Engineer: What is the target, and where does the binder sit?

Analyst: It is an MLLE-like domain-containing protein from Triticum, possibly just one domain of it. The site is mostly helical, with exposed hydrophobic side chains bordered by polar and charged ones. Structures and outcomes here are all model predictions, so experiments might show something different.

Engineer: The target sequence is: MEDDPRQKFKEKAIDELSRLGFTGTEIVNAASIFAKAPEEMHMMLALPQNLRREYVKKTLGKLNSCTIILF

The starting design, a 93-residue minibinder, is: SDRDDQTRVGLLAALILFKSLEAIPEDVPDRERRRRIYRELRRRFRRDVRELERIRRRARRRGRDELADYVRFLIELIVDQFEEAAEEFLNAN

Modelled complex:
């Protein structure tokens, strides 16, 4: 029998976002980021559980930051 | 509760989007092949979105308007993100 470990890992990441208390909107946005940058997903799951929520918050904030840094 | 149901539909929407974005190939130089792939990916995505539409309609019928509005918002969100990515694929190269 062959499980697809990549599919299981992705489902684990999405389930973890729900367990961490993120809203459905935040989960959708994180899923978009993780699909494009799987290393972010792997990092979140590699962190101790008590650090994962803050990591995801930082990850979600990166794409909304059109900041003064760009000038 | 409504909060739990919103999380549940968010999970479903996220899984639909994740699956659909992953299905987009990275490097397809033939333009006509890209167009065929784009149409098929969009067809599959819209099929999956119908499940969310059914949930939205059921919520409406039961008088749960806040949940129905939230599901409509989630549909719009994943449609926007999928179509942006799929159009980038179609127009690449």
């Amino acid at each position: 029998m062959e499980d697809d470990p990549r599919q299981k890992f992705k489902e684990k990441a999405i389930d973890e976002l729900s367990r961490l208390g993120f809203t459905g909107t935040e989960i959708v946005n994180a899923a978009s980021i993780f699909a494009k940058a799987p290393e972010e997903m792997h990092m979140m799951l590699a962190l101790p559980q008590n650090l994962r929520r803050e990591y995801v918050k930082k990850t979600l904030g990166k794409l909304n930051s059109c900041t003064i840094i760009l000038f | 509760s409504d909060r739990d149901d919103q999380t549940r539909v968010g999970l479903l929407a996220a899984l639909i989007l994740f699956k659909s974005l992953e299905a987009i190939p990275e490097d397809v130089p033939d333009r006509e092949r890209r167009r065929r792939i784009y149409r098929e990916l969009r067809r599959r995505f819209r099929r999956d979105v119908r499940e969310l539409e059914r949930i939205r309609r059921r919520a409406r019928r039961r008088g749960r308007d806040e949940l129905a509005d939230y599901v409509r918002f989630l549909i719009e969100l994943i449609v926007d993100q999928f179509e942006e990515a799929a159009e980038e694929f179609l127009n690449a190269n």

How do they meet?

Analyst: On binder helix 1, Leu11 and Leu15 cover target Ile14, Ala14 meets Ile27 and Val28, and Phe18 lies among Lys10, Ile14, Ala31, Phe34, Ala35 and Met41. Binder Glu22 forms a salt bridge with target Lys10. On helix 3, Leu77 and Ile78 rest against target Val28, Tyr70 hydrogen-bonds to Gly24 and Thr25, and Gln81 to Asn29 and Ser32.

Engineer: Swaps are always in the binder, and each mutant is compared with the working design, the best so far. What does Leu11Ala/Leu15Val do?

Analyst: It is expected to be a much stronger binder and becomes the working design. Both leucines lie against target Ile14. Val15 keeps that contact, Ala11 only grazes it, and binder Thr7 now reaches target Ser18. Trimming may let helix 1 settle better, though neither swap can be credited alone.

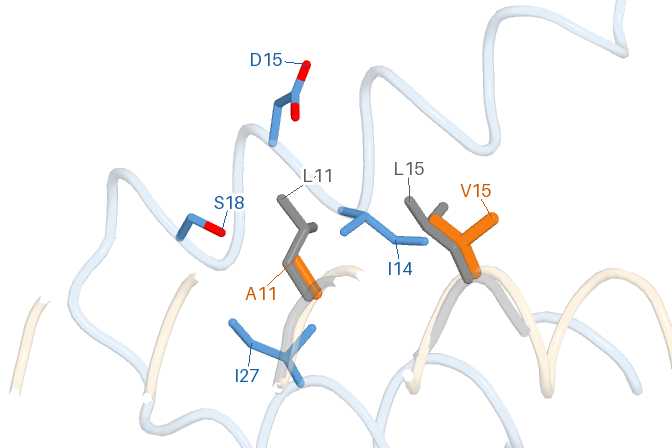
Leu11Ala/Leu15Val near target Ile14, Asp15, Ser18 and Ile27, with old side chains gray, new ones orange and target residues blue. Dashes in these pictures mark polar contacts in a single prediction; a bond that most other predictions lack is treated as absent in the text.

Engineer: And Leu21Met/Leu74Phe?

Analyst: The predicted effect is strongly negative. Binder Leu21 rests against target Ser32 and Ala35, while Leu74 skims Gly24, Thr25 and Val28. A phenyl ring may be too bulky there, but the mutant has no reliable placement to inspect.

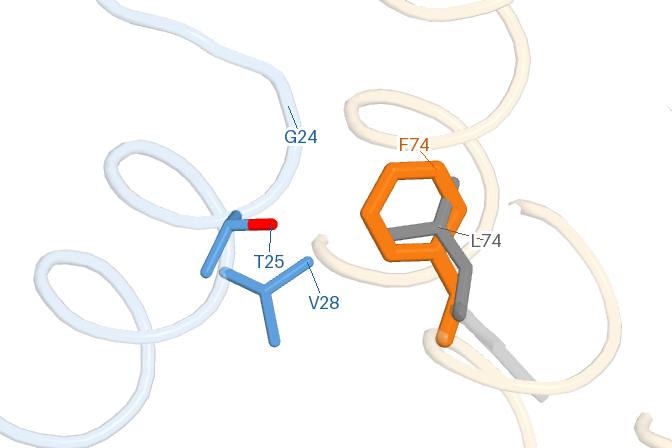
Leu74Phe beside target Gly24, Thr25 and Val28.

Engineer: What about Ala11Met/Ala85Asp?

Analyst: This mutant is superior by the score, and both swaps carry forward. Met11 covers target Ile14 and Ser18, which alanine hardly reaches. Asp85, on helix 3, forms a salt bridge with target Lys36 where alanine has no lasting contact. Either gain could outweigh what the binder gives up: Thr7's contact with target Ser18 and Tyr70's bond to the Gly24 backbone.

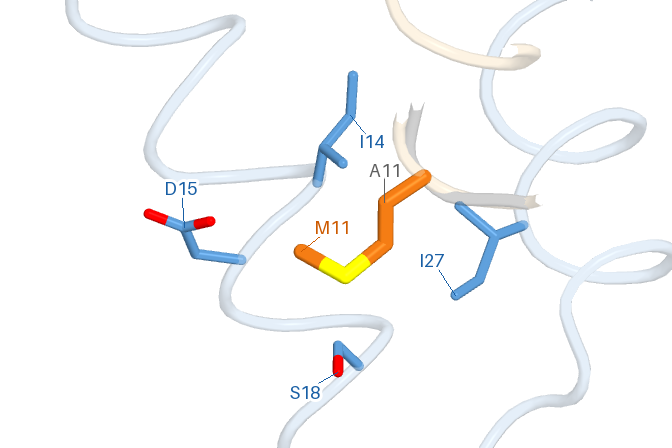
Ala11Met with target Ile14, Asp15, Ser18 and Ile27.

Engineer: How does Arg3His/Gly10Asn fare?

Analyst: It is expected to be a weaker binder. Position 3 has no stable target contact either way. Binder Gly10 lies lightly against target Gly24, Ile27 and Val28, whereas Asn10 presses on Gly24. Binder Tyr70 loses its hydrogen bonds to target Thr25, and Met11 leaves Ser18, so the added side chain may wedge the surfaces apart.

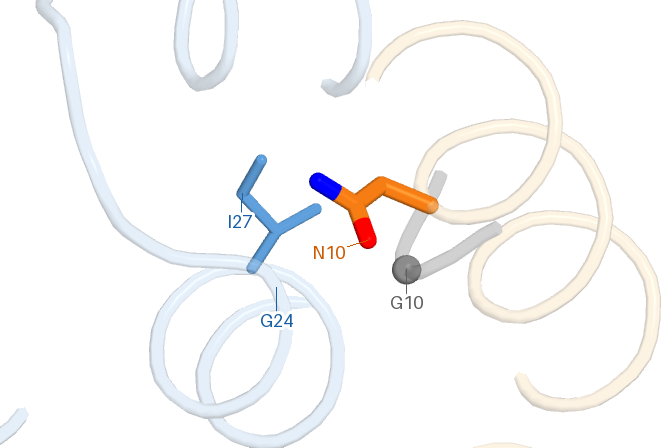
Gly10Asn next to target Gly24 and Ile27.

Engineer: What happens with Arg3Leu/Leu74Phe?

Analyst: By the score it is far inferior, and its binding arrangement is uncertain. Binder Arg3 has no lasting contact to lose. Leu74Phe again accompanies a large drop, which suggests crowding near target Thr25 and Val28 without proving it.

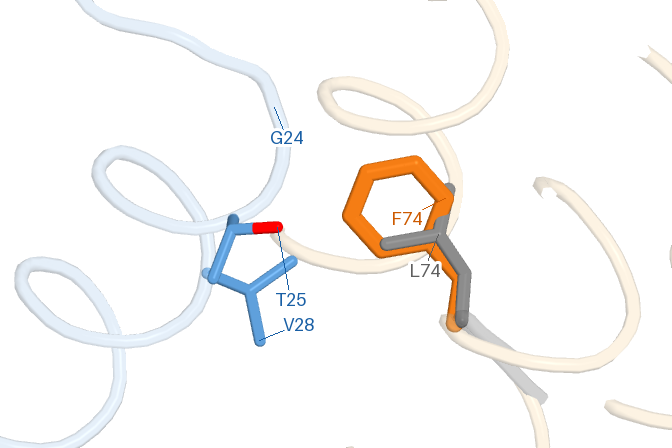
Leu74Phe facing target Gly24, Thr25 and Val28.

Engineer: And Gly10Asn/Ala14Met?

Analyst: That has a large negative predicted effect. Binder Ala14 fits against target Ile27 and Val28; Met14 instead spreads across target Ile14, Leu17, Ile27 and Ala31, while Asn10 meets Ile27. Binder Tyr70 and Phe73 both lose their hold on target Thr25. The extra bulk on helix 1 seems to come at helix 3's expense.

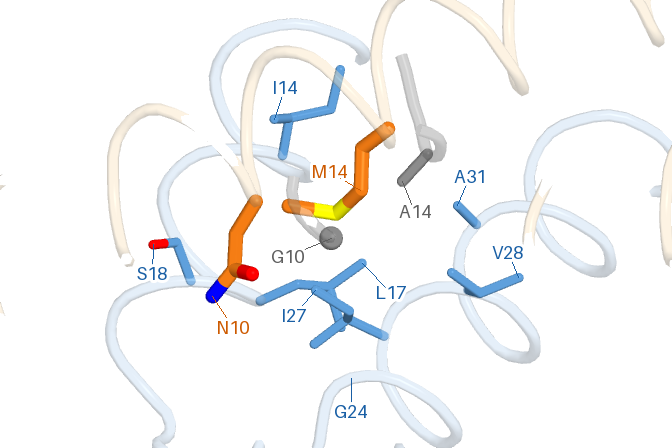
Gly10Asn/Ala14Met among target Ile14, Leu17, Gly24, Ile27, Val28 and Ala31.

Engineer: What about Ala14Phe/Phe18Trp/Tyr70Glu?

Analyst: A much weaker binder is expected, and the prediction settles on no clear position for it. The swaps enlarge side chains facing target Ile27 and Phe34 and replace the tyrosine that bonds to Thr25. Crowding is plausible, but the three effects cannot be separated.

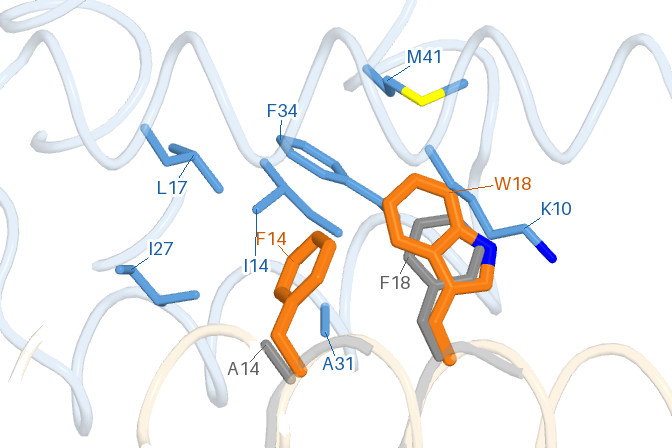
Ala14Phe/Phe18Trp with target Lys10, Ile14, Ile27, Ala31, Phe34 and Met41.

Engineer: How does Phe18Tyr/Glu22Lys/Leu74Met compare?

Analyst: It is markedly inferior by the score. Tyr18 keeps most of phenylalanine's neighbours but loses target Met41. Lys22 gives up the salt bridge to target Lys10 and lies against Ala35, as repelling charges might. Met74 moves in on target Gly24 and Thr25, while binder Tyr70 trades its Thr25 bonds for one to the Gly24 backbone.

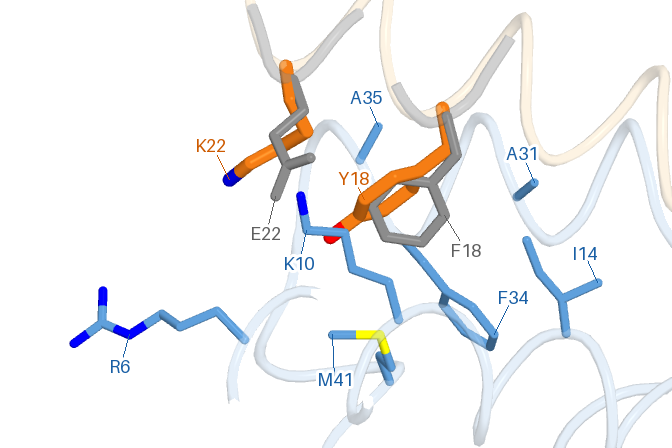
Phe18Tyr/Glu22Lys near target Arg6, Lys10, Phe34, Ala35 and Met41.

Engineer: What does Val15Pro/Lys19Glu do?

Analyst: The predicted effect is heavily negative. The binder shifts, losing Val15's contact with target Ile14 and Lys19's faint one with Lys10. Proline cannot donate a backbone hydrogen bond, so it may distort helix 1.

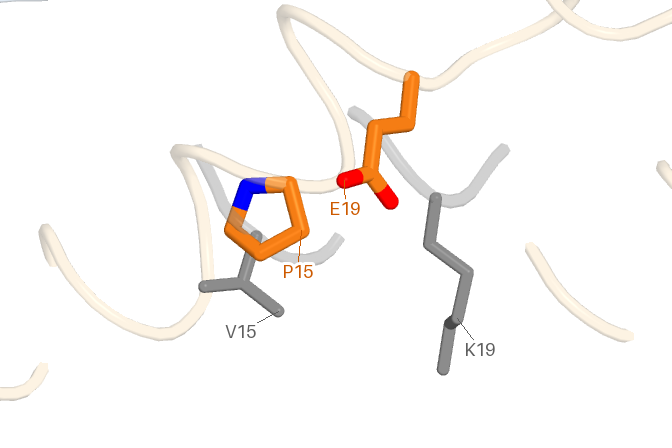
Val15Pro/Lys19Glu, with the old binder overlaid on the new pose and no target residue near enough to draw.

Engineer: And Arg3Tyr/Ile78Phe?

Analyst: This is expected to be a far weaker binder, with no dependable bound position. Binder Arg3 has no persistent contact, but Ile78 sits against target Val28. A rigid ring may not fit that space.

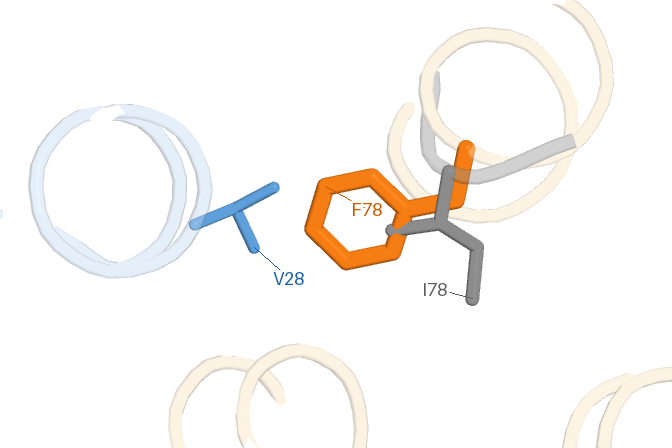
Ile78Phe beside target Val28, with the mutant overlaid on the earlier design's pose.

Engineer: What about Thr7Val/Val15Arg/Phe18Met?

Analyst: The predicted effect is positive, so all three swaps join the working design. Met18 keeps target Lys10, Ala31, Phe34 and Ala35, exchanging Met41 for Ile14; a flexible hydrophobic chain may follow that surface better than a ring. Arg15 retains valine's contact with target Ile14, presumably through its hydrocarbon stem. Val7, like threonine, only brushes the area around target Ser18. Which swap matters most is unresolved.

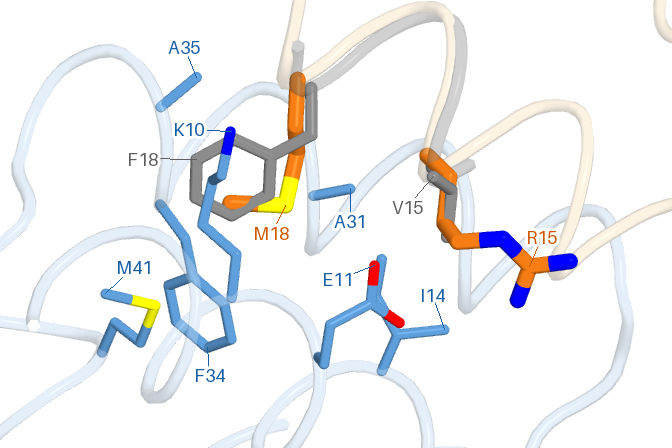
Val15Arg/Phe18Met with target Lys10, Glu11, Ile14, Ala31, Phe34, Ala35 and Met41.

Engineer: How does Phe73Trp/Leu74His/Gln81Asn fare?

Analyst: The score rates it far inferior. Trp73 stays against target Thr25, and His74, unlike leucine, hydrogen-bonds to that residue, but binder Tyr70 loses its own bonds there. The shorter Asn81 loses glutamine's bonds to target Asn29 and Ser32. A new hydrogen bond may add little when it displaces an existing one.

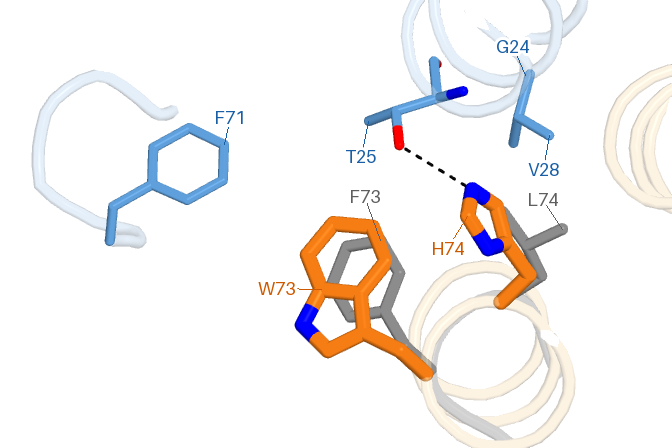
Phe73Trp/Leu74His near target Gly24, Thr25, Val28 and Phe71.

Engineer: And Phe73Ser/Gln81Leu?

Analyst: The predicted effect is about neutral, so the working design stays. Ser73 loses the ring's contact with target Thr25, although binder Leu74 moves in there. Leu81 only grazes target Val28, Asn29 and Ser32 and cannot make glutamine's hydrogen bonds. Those bonds appear dispensable, at least in this combination.

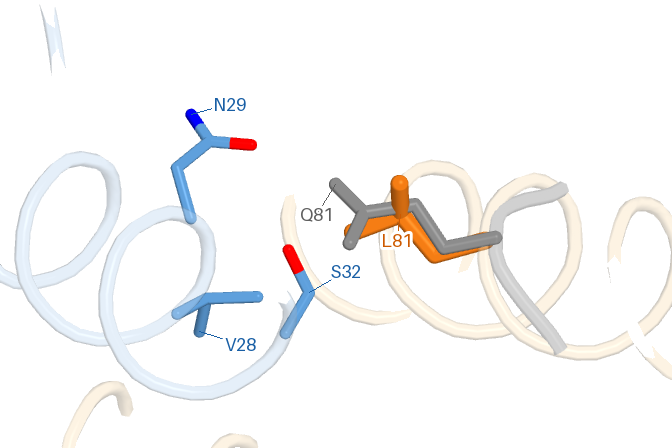
Gln81Leu facing target Val28, Asn29 and Ser32.

Engineer: What happens with Ala14Thr/Lys19Arg/Leu21Met?

Analyst: It is expected to be a much weaker binder, and its placement is unreliable. Binder Ala14 nestles among target Ile14, Ile27 and Val28, where a branched, polar threonine may fit poorly. Lys19 has no regular contact, but Leu21Met, facing target Ser32 and Ala35, appears in an earlier large drop and is also suspect.

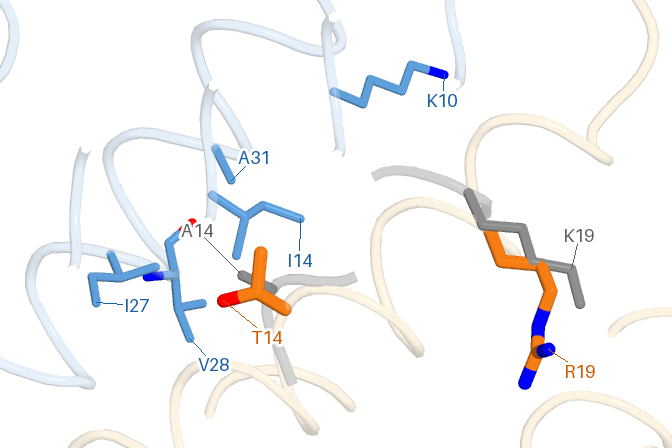
Ala14Thr/Lys19Arg with target Lys10, Ile14, Ile27, Val28 and Ala31.

Engineer: What about Gly10Arg/Ile78Val/Asp85Asn?

Analyst: The predicted effect is sharply negative, with no trustworthy complex to examine. Arginine adds bulk where glycine approaches target Gly24, valine shortens the side chain meeting Val28, and asparagine removes the charge paired with Lys36. Any of these could contribute.

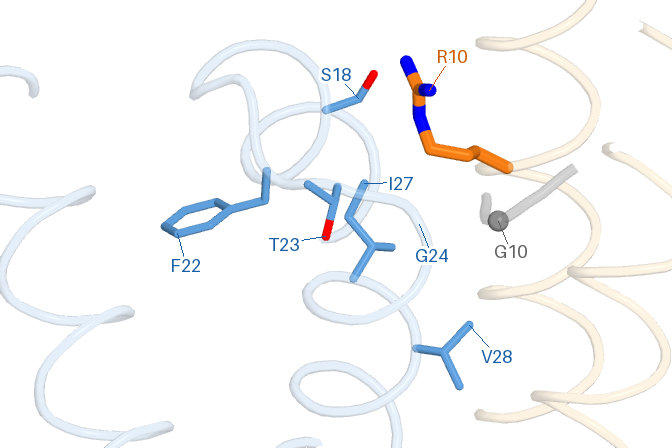
Gly10Arg near target Ser18, Phe22, Gly24, Ile27 and Val28.

Engineer: How does Tyr70Phe/Asp85Ile compare?

Analyst: It is inferior by the score. Lacking the hydroxyl, Phe70 rests against target Gly24 instead of bonding to Thr25. Ile85 touches target Lys36 but cannot form a salt bridge. Binder Leu21 also loses target Ser32, and Ile78 loses Val28. Hydrophobic contact apparently does not make up for these polar links together.

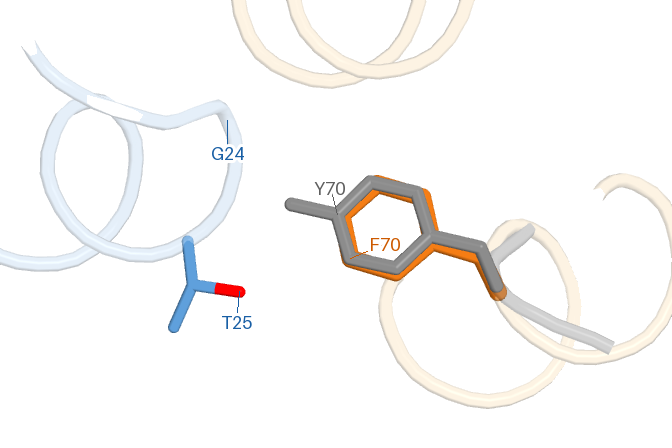
Tyr70Phe beside target Gly24 and Thr25.

Engineer: And Arg44Asp/Phe73Ser?

Analyst: By the score it is essentially level, and neither swap is kept. Position 44, on binder helix 2, has no lasting target contact with either charge. Ser73 again gives up target Thr25 at no evident cost, suggesting that the ring contributes little.

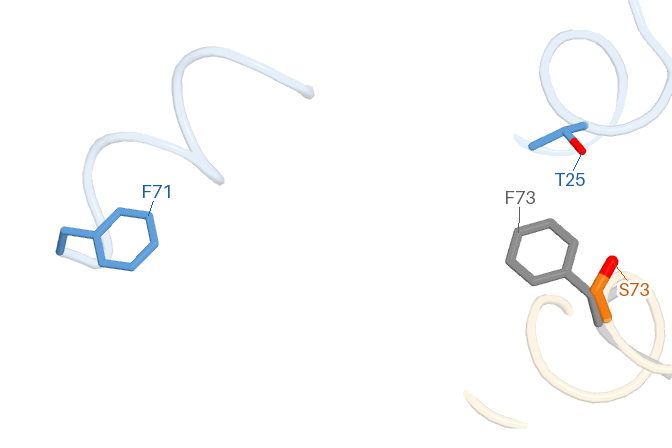
Phe73Ser with target Thr25 and Phe71.

Engineer: Which design comes out best overall?

Analyst: The one carrying Thr7Val/Leu11Met/Leu15Arg/Phe18Met/Ala85Asp relative to the start. It is expected to be a much stronger binder than the starting design, and its interface is confidently predicted, including a hydrogen bond from binder Arg3 to the target Gly21 backbone.

Its sequence is: SDRDDQVRVGMLAARILMKSLEAIPEDVPDRERRRRIYRELRRRFRRDVRELERIRRRARRRGRDELADYVRFLIELIVDQFEEDAEEFLNAN

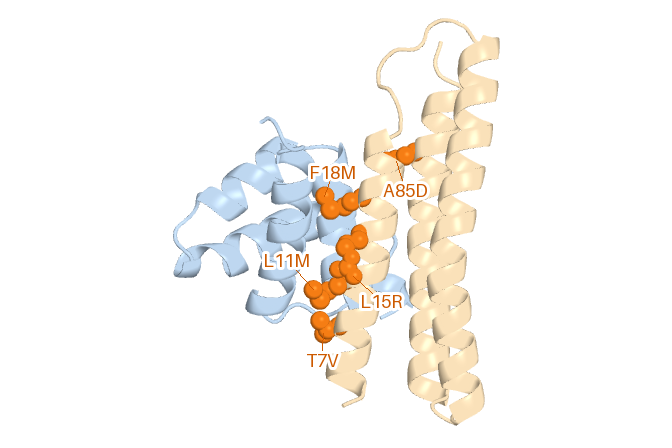
The whole final complex, with the target pale blue, the binder pale orange and side chains that differ from the start as orange spheres.

Engineer: So what does this target want from a binder?

Analyst: The predictions favor a closely fitted hydrophobic centre. On binder helix 1, that means flexible methionines at 11 and 18 around target Ile14, a side chain at 15 that also reaches it, and leucines at 17 and 21 against target Ser32. Small Gly10 and Ala14 leave room for target Gly24, Ile27 and Val28. On helix 3, aliphatic Leu77 and Ile78 cover target Val28.

Around that centre, they favor acidic binder residues at 22 and 85 for target Lys10 and Lys36, and Tyr70 for hydrogen bonding to target Thr25. Binder Phe73 and Gln81 look more replaceable. Since swaps come in groups, these single-position preferences remain inferences. The predictions argue for avoiding extra bulk at binder positions 10, 14, 74 and 78, proline within helix 1, and a positive charge at 22 facing target Lys10.